Mutations in a minibinder directed at a bacterial nitroreductase domain-containing protein

A methionine on one of the target's helices marks this site, with a flexible, nonpolar side chain set among arginines and lysines. The binder is a helical protein of 70 residues. All structures and binding outcomes described here are computational estimates, and none has been measured.

Target sequence: MDLLKAIVERRSVRSFRADFVPEDMLRRLVEAGIWAPSGGNAQTWRFIIITDGGSIRRLKMLSPGLLGNPPAVIVICQDVAKAERKGAKLGKEVLSLMDSAMAAQNIMLAAYAEGLGTCIVRSFHPGGVQKLLRLPEYIEPQILISVGVPVSMPKPPKRNFDIVSFQEYRSND

Starting binder sequence: MTPEEKALKGAEILYKSFKDAFGDILPNAWDEIDEDLQKLIVNAVLTNDFSDEFFEEFDKKVEELAKKAQ

Folding the sequences together gives this model.
């Protein structure tokens, strides 16, 4: 798969077939996330793979953004105590979130290359997900990623390419 | 807003997710569900108590709704 083609073609998929996603495939997707850069190479992220249908239904109950019936969910968490130790308030509140987003994008691109659809999910009840997944208080969920075989690929979204400046900011308004 | 008023608004929002997860078993709108189920959800939001016990109690109430509808 051409990398640049995957970057352009990947979509947020919100409707999934019931087809099983093998655990070894899901582990390879997480491995792609592990290879993302992190601030100071802190690597304070933690990944949880969920395929149990009952657990996914409970996640959906707690997560307005977790749409459709994904056969798998990857949860990206942060060890916020470690993030704070490594980067103080900046590490905990800014860098860890940025790192999680970079890991999520790697996972979503790798999934697309394998013929899978994904959707990044940020709308969820954090305390509820924390209790559901039995997370200690210092492990905070930050991102869910739905994973499955897409029913269909969404149409390409509109992109504004008129947002690039050279050397200094220039308004195009 | 009081904590109780915030919990009510949170429960109303979260119910949309519950409806999506359970489909036709649950009514479409928050104010169409019975008061006992409303109270269960509001209390879970208010106390942040989404334990196994909450989910088990919620499943029991949903089963009761399904039996009444046949």

In the starting model, the target's Met61 is surrounded by Ser17, Phe18 and Phe22 from the binder's first helix and Phe55 and Phe58 from its third. Binder Phe50, in a loop, lies against target Leu62, His125 and Gly128. Binder Asp20 forms a salt bridge with target Lys60, and binder Asp52 pairs with target Arg58 and Arg134. Each step mutates the best design so far, called the incumbent, and is compared with it. Mutated residues always belong to the binder.

Step 1. Lys39 to Gln and Asn48 to Asp leave predicted affinity about the same. Position 39, in the second helix, has no lasting contact with the target in either form. In the loop, Asn48 rests against target Gly127 and makes a backbone hydrogen bond to target Lys131, whereas Asp48 hydrogen bonds to target His125. One polar interaction seems to replace another of similar worth, and the incumbent stays.

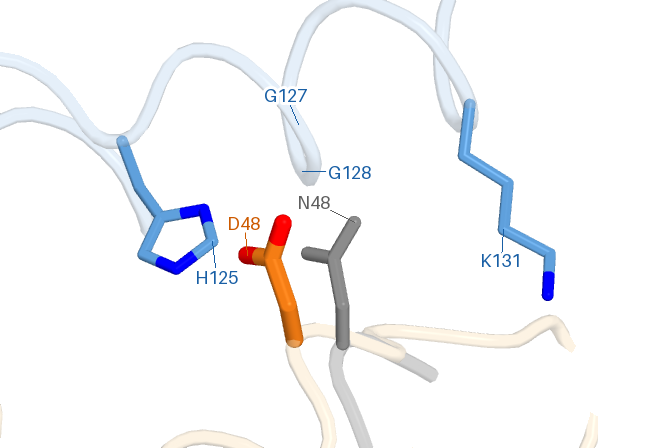
Asn48 to Asp is shown near target His125, Gly127, Gly128 and Lys131, with the old side chain gray, the new one orange and target residues blue. Dashes in these pictures mark polar contacts in a single prediction; a bond that most other predictions lack is treated as absent in the text.

Step 2. Asp20 to Arg and Asp34 to Pro make no appreciable difference to the calculation. The charge reversal in the first helix gives up the salt bridge to target Lys60, but the longer arginine hydrogen bonds to the backbone of target Pro64 and lies along target Leu67. Gain and loss may cancel. Loop position 34 stays clear of the target, and neither mutation is kept.

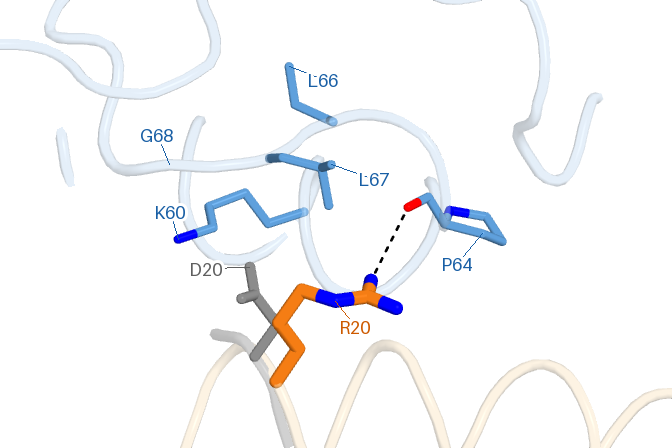
Asp20 to Arg is shown with target Lys60, Pro64, Leu66, Leu67 and Gly68.

Step 3. Phe58 to Ala is predicted to destabilize the complex. The phenyl ring, on the third helix, covers part of target Met61, and with only a methyl group in its place the binder has no reliable modelled position. The ring probably helps enclose the methionine and may also support the binder's own core. Phe58 is retained.

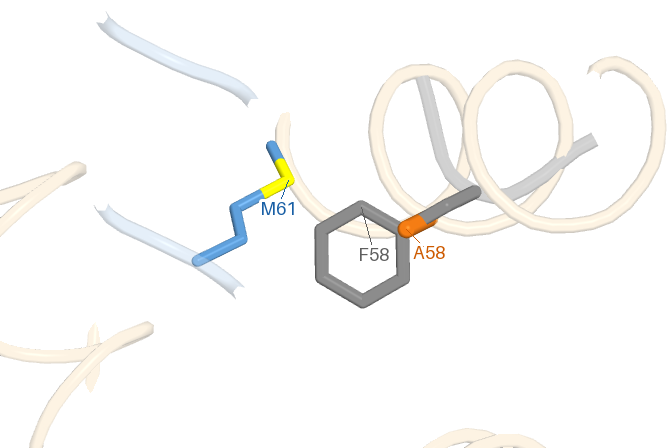
Phe58 to Ala is shown beside target Met61.

Step 4. Phe18 to Met, Ala29 to Ser and Asp49 to Glu are together favored by the calculation. Met18, in the first helix, touches target Met61 as the phenylalanine did, and its flexible chain may fit more comfortably. In the loops, position 29 makes no stable target contact, and either acid at 49 only grazes target Lys131. The contacts do not reveal which mutation matters. All three enter the incumbent.

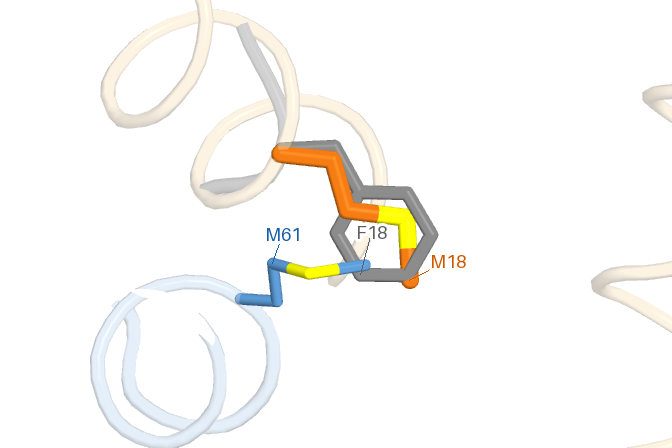
Phe18 to Met is shown beside target Met61.

Step 5. With Ser17 to Asp, Met18 to Gly and Asp34 to Pro, the modelled interface deteriorates sharply. Ser17 and Met18 both adjoin target Met61 in the incumbent, while the variant cannot be placed with confidence. Aspartate would bring a charge to a nonpolar surface, and glycine removes a packing side chain and tends to loosen a helix. These are likelier causes than Pro34, which was tolerated in step 2. The set is discarded.

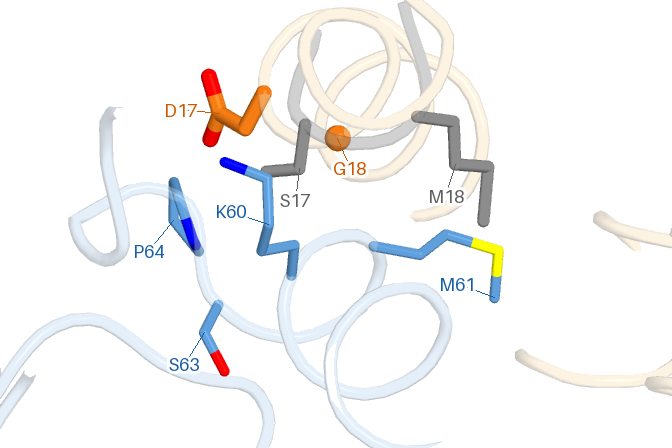
Ser17 to Asp and Met18 to Gly are shown with target Lys60, Met61, Ser63 and Pro64.

Step 6. Ala21 to Val raises predicted affinity. From the first helix, alanine reaches only target Lys60, whereas valine also meets target Arg57 and Met61, and binder Phe22 loses its contact with Arg57. The branched side chain appears to fill space between the methionine and the aliphatic stems of the basic residues. As the only mutation, Val21 earns the credit and is carried forward.

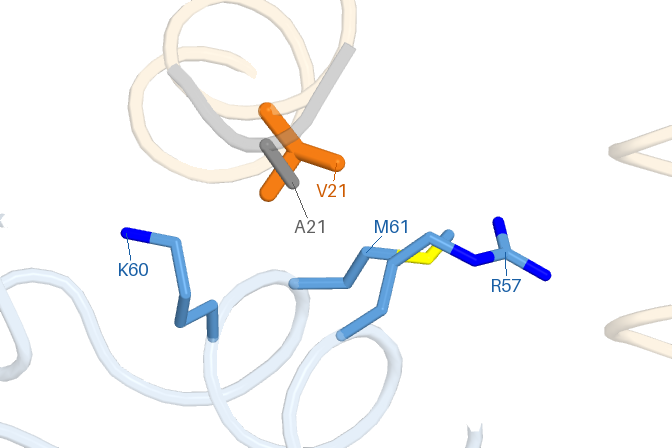
Ala21 to Val is shown with target Arg57, Lys60 and Met61.

Step 7. Phe50 to Leu with Phe55 to Trp is strongly disfavored by the calculation. In the incumbent, Phe50 sits against target Leu62, His125 and Gly128, and Phe55 against target Arg58, Met61, Leu62 and Leu132. The variant yields no dependable binding mode. Leucine may underfill one space while tryptophan crowds the other, although their effects cannot be separated. Both phenylalanines stay.

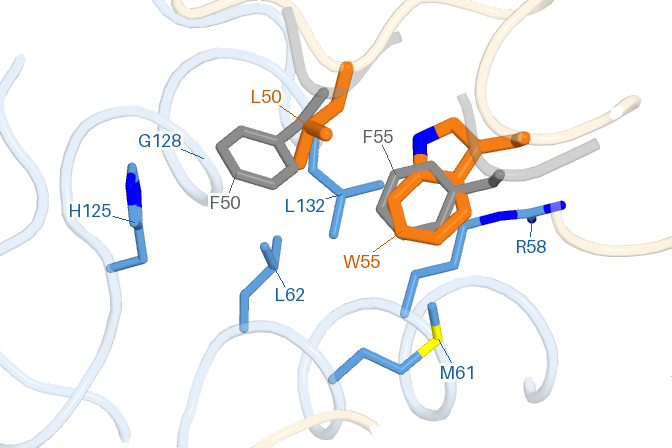
Phe50 to Leu and Phe55 to Trp are shown with target Arg58, Met61, Leu62, His125, Gly128 and Leu132.

Step 8. Ile13 to Leu, Phe55 to Tyr and Asp59 to Ser are expected to hurt considerably. Ile13, in the first helix, only brushes target Pro64, and Asp59, in the third, has no persistent partner. The variant's placement is uncertain, so its contacts cannot be read. Suspicion falls on position 55, the most engaged of these, where tyrosine would push a hydroxyl into largely nonpolar surroundings. The incumbent is unchanged.

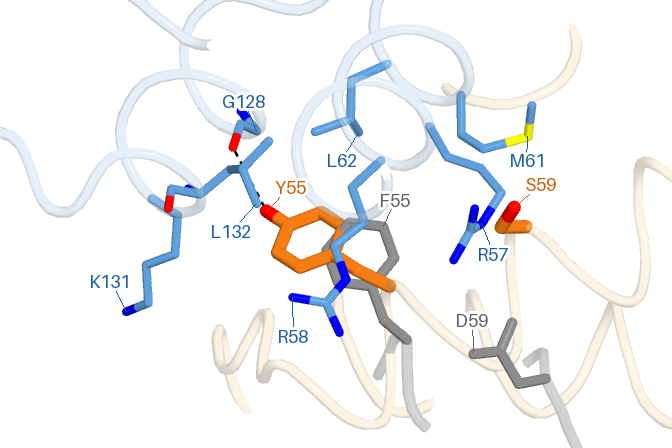
Phe55 to Tyr and Asp59 to Ser are shown with target Arg57, Arg58, Met61, Leu62, Gly128, Lys131 and Leu132.

Step 9. Phe22 to Asn and Asn48 to Asp are predicted to stabilize the complex. Asn22 trades the ring's contact with target Met61 for a hydrogen bond to target Arg57. Asp48 keeps target Gly127 as a neighbor and bonds to target His125, giving up contact with target Lys131 and a hydrogen bond to the target's Gly128 backbone. Binder Phe55 also loses touch with target Leu132. The neutral result for Asp48 in step 1 points toward Asn22, though the background differs. Both mutations are adopted.

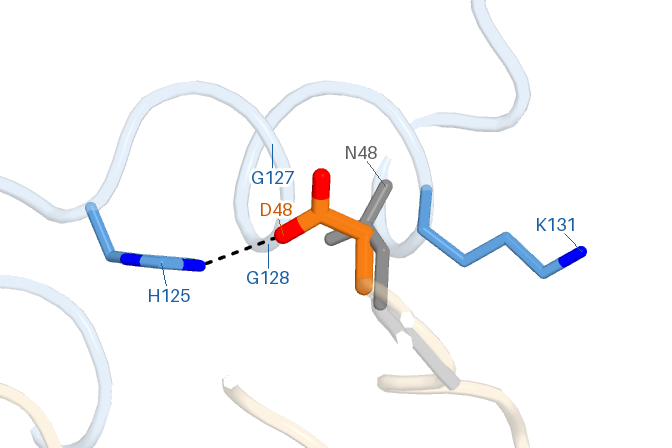
Asn48 to Asp is shown with target His125, Gly127, Gly128 and Lys131.

Step 10. After Glu56 to Asp and Ala69 to Leu, both in the third helix, the modelled interface is neither better nor worse. Asp56 forms a salt bridge with target Arg58 that the longer glutamate did not, and position 69 remains out of contact. The new ion pair may add little because binder Asp52 already engages that arginine. The incumbent stands.

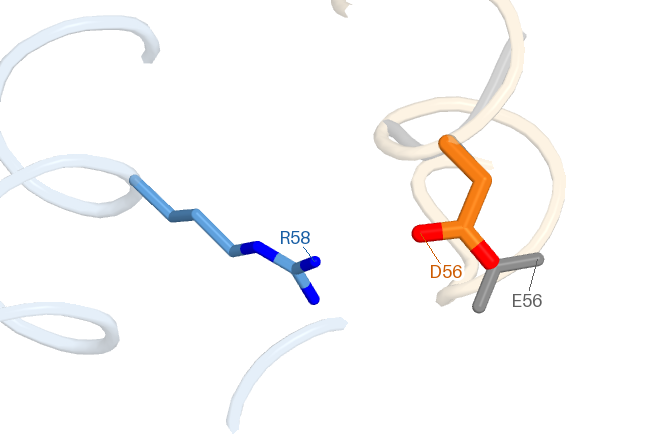
Glu56 to Asp is shown beside target Arg58.

Step 11. Ser51 to Asn has essentially no effect on predicted affinity. The loop serine is in marginal contact with target Lys131, and asparagine finds no regular partner. So faint a contact presumably costs little to lose, and the mutation is not retained.

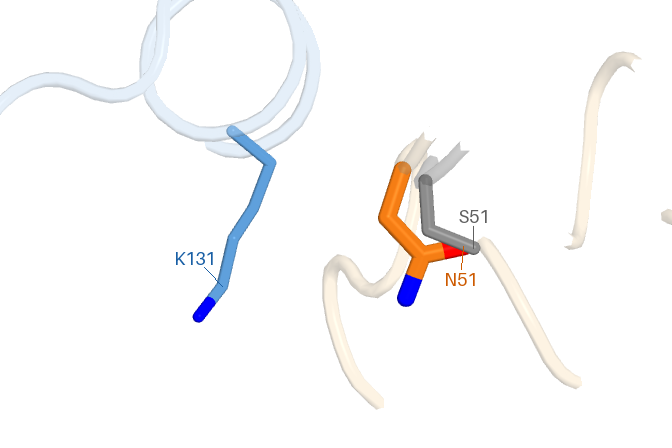
Ser51 to Asn is shown near target Lys131.

Step 12. With Glu12 to Lys and Asp20 to Arg, both in the first helix, the modelled interface improves. Arg20 again hydrogen bonds to the backbone of target Pro64 and leans on target Leu67. Unlike in step 2, the aspartate it replaces no longer holds a salt bridge, so the same contacts may now be a net gain. Position 12 does not engage the target, though an indirect contribution is possible. Both mutations join the incumbent.

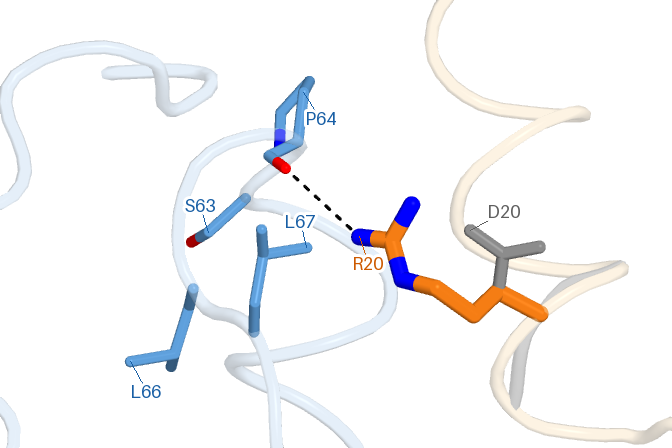
Asp20 to Arg is shown with target Ser63, Pro64, Leu66 and Leu67.

Step 13. Asn22 to Gly lowers predicted affinity. The hydrogen bond from this first-helix position to target Arg57 disappears, and a new one from binder Ser17 to the backbone of target Met61 does not make up for it. The result suggests that the asparagine is useful in itself, although glycine may also weaken the helix. Asn22 remains.

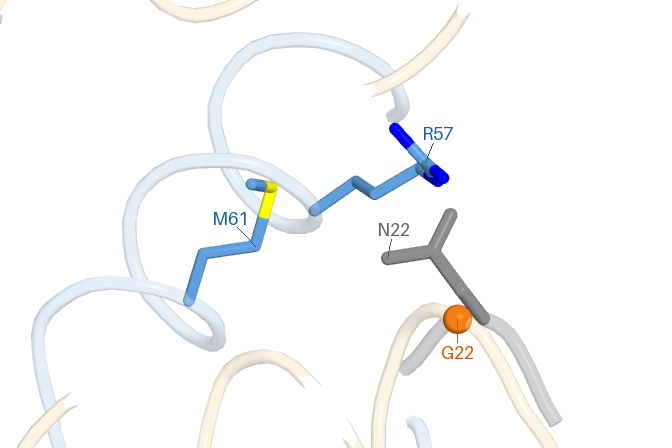
Asn22 to Gly is shown with target Arg57 and Met61.

Step 14. Trp30 to Phe, Ser51 to Asp and Glu56 to Asp are expected to help. Asp51 rests against target Lys131, which serine hardly reached, and Asp56 again pairs with target Arg58. Loop position 30 is outside the interface with either ring. Acidic groups suit this basic surface, but Asp56 brought no gain in step 10, so Asp51, an internal effect of Phe30 or the combination may be responsible. This variant becomes the incumbent.

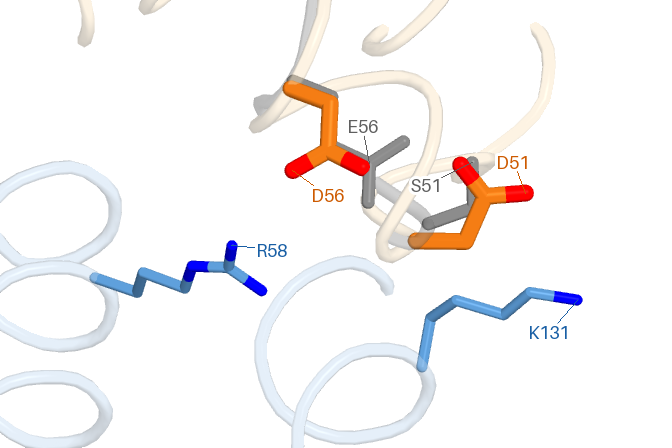
Ser51 to Asp and Glu56 to Asp are shown with target Arg58 and Lys131.

Step 15. Predicted affinity decreases steeply with Asp48 to Gln, Phe50 to Leu and Phe55 to Ile. Gln48 exchanges target His125 and Gly127 for a backbone hydrogen bond to target Lys131. Leu50 no longer reaches target Gly128, while Ile55 keeps the ring's partners and adds target Leu132. Elsewhere, binder Ile13 gains target Pro64, but binder Leu14 leaves His125 and binder Glu49 loses the salt bridge it had by now formed with Lys131. Aliphatic side chains may touch similar residues yet fill the space less well than rings. None of the mutations is kept.

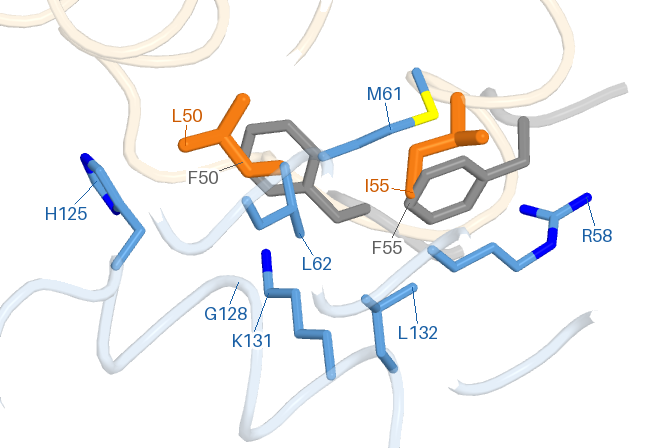
Phe50 to Leu and Phe55 to Ile are shown with target Arg58, Met61, Leu62, His125, Gly128, Lys131 and Leu132.

Step 16. Leu14 to Met, Arg20 to Lys and Asp52 to Asn are predicted to destabilize the complex severely. Met14 preserves the first helix's contacts with target Leu62 and His125. Lys20 loses the bond to the target's Pro64 backbone and scarcely reaches target Leu67. In the third helix, Asn52 replaces salt bridges to target Arg58 and Arg134 with hydrogen bonds to Arg58 and the target's Leu132 backbone. Binder Phe55 gains Leu132 and binder Asp59 pairs with Arg58, but the lost charge and guanidinium group plausibly outweigh these additions. The incumbent is retained.

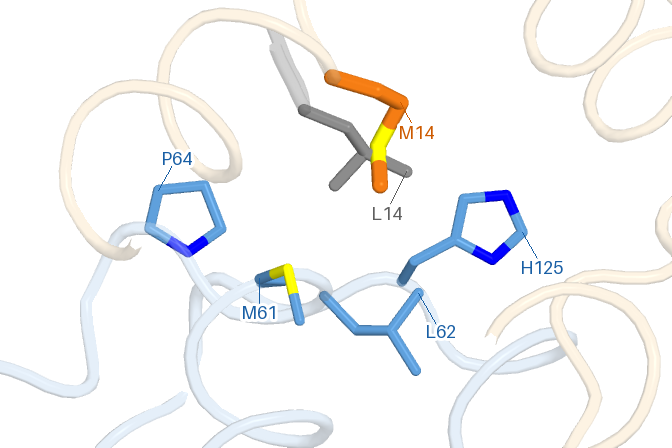
Leu14 to Met is shown with target Met61, Leu62, Pro64 and His125.

Step 17. The calculation heavily disfavors Asp48 to Leu with Phe50 to Thr. Both loop residues contact target His125 in the incumbent, and the variant has no trustworthy bound arrangement. The leucine side chain cannot hydrogen bond, and threonine is probably too small and polar to replace a ring spanning target Leu62 and Gly128. The pair is dropped.

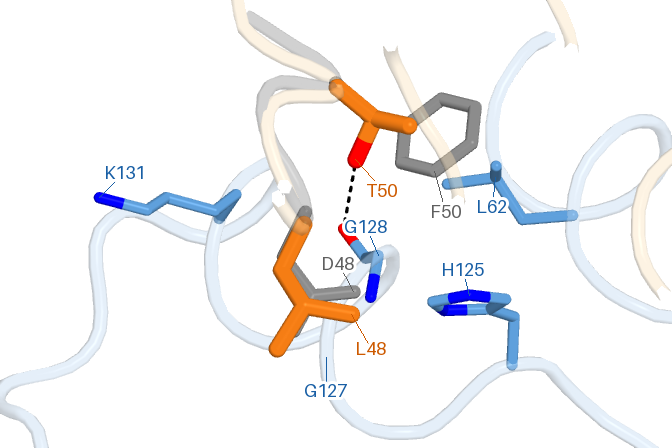
Asp48 to Leu and Phe50 to Thr are shown with target Leu62, His125, Gly127, Gly128 and Lys131.

Step 18. Ser17 to Trp causes a large fall in predicted affinity. The indole extends beyond target Met61, the serine's partner, to target Leu62 and Pro64. Binder Leu14, however, loses Leu62 and target His125, and binder Arg20 loses target Leu67. Binder Phe55 and Asp59 gain target Leu132 and Arg58, respectively. The bulky ring appears to wedge the first helix out of its close fit, and Ser17 stays.

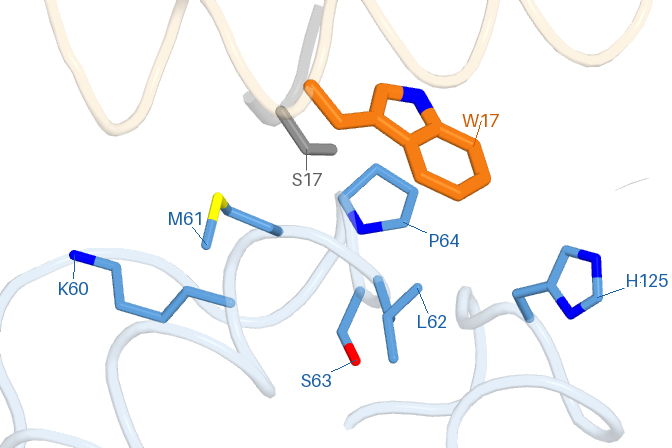
Ser17 to Trp is shown with target Lys60, Met61, Leu62, Ser63, Pro64 and His125.

The best design overall is the incumbent from step 14, which carries the mutations of steps 4, 6, 9, 12 and 14. The calculation favors it strongly over the start and models its interface with confidence.

Final binder sequence: MTPEEKALKGAKILYKSMKRVNGDILPNSFDEIDEDLQKLIVNAVLTDEFDDEFFDEFDKKVEELAKKAQ

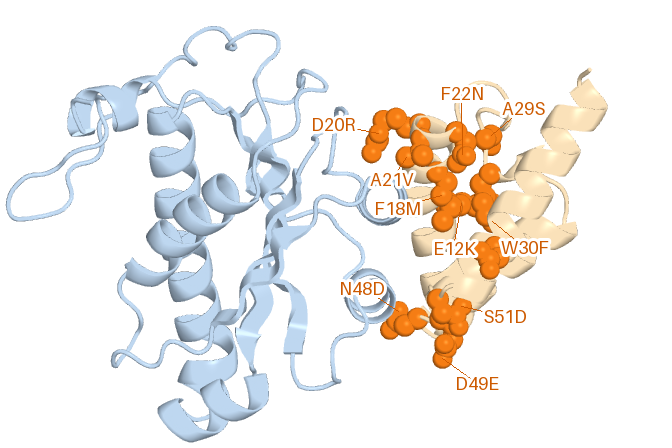
The final complex is shown with the target pale blue, the binder pale orange and side chains that differ from the start as orange spheres.

The predictions favor a close-fitting, mostly nonpolar surface around target Met61 and Leu62, supplied by binder Leu14, Met18, Val21, Phe50, Phe55 and Phe58, with a small residue at 17. Single mutations support valine over alanine at 21, phenylalanine over alanine at 58 and serine over tryptophan at 17. Every variant that replaces Phe50 or Phe55 is strongly disfavored, though each carries other mutations too.

Around this center, the calculation prefers polar groups matched to the target's basic rim. Binder Asp52 pairs with target Arg58 and Arg134, Asp56 with Arg58, and Asp59 with Arg57, while Glu49 and Asp51 meet target Lys131. Binder Asn22 and Asp48 hydrogen bond to target Arg57 and His125, respectively, and binder Arg20 reaches the target loop at Pro64 and Leu67. The models argue against bulk at 17, glycine at 22 and loss of the ring at 58 and, less directly, against charge at 17, glycine at 18, replacing the rings at 50 and 55, or neutralizing Asp52. An added contact does not by itself raise predicted affinity, particularly when it displaces existing ones.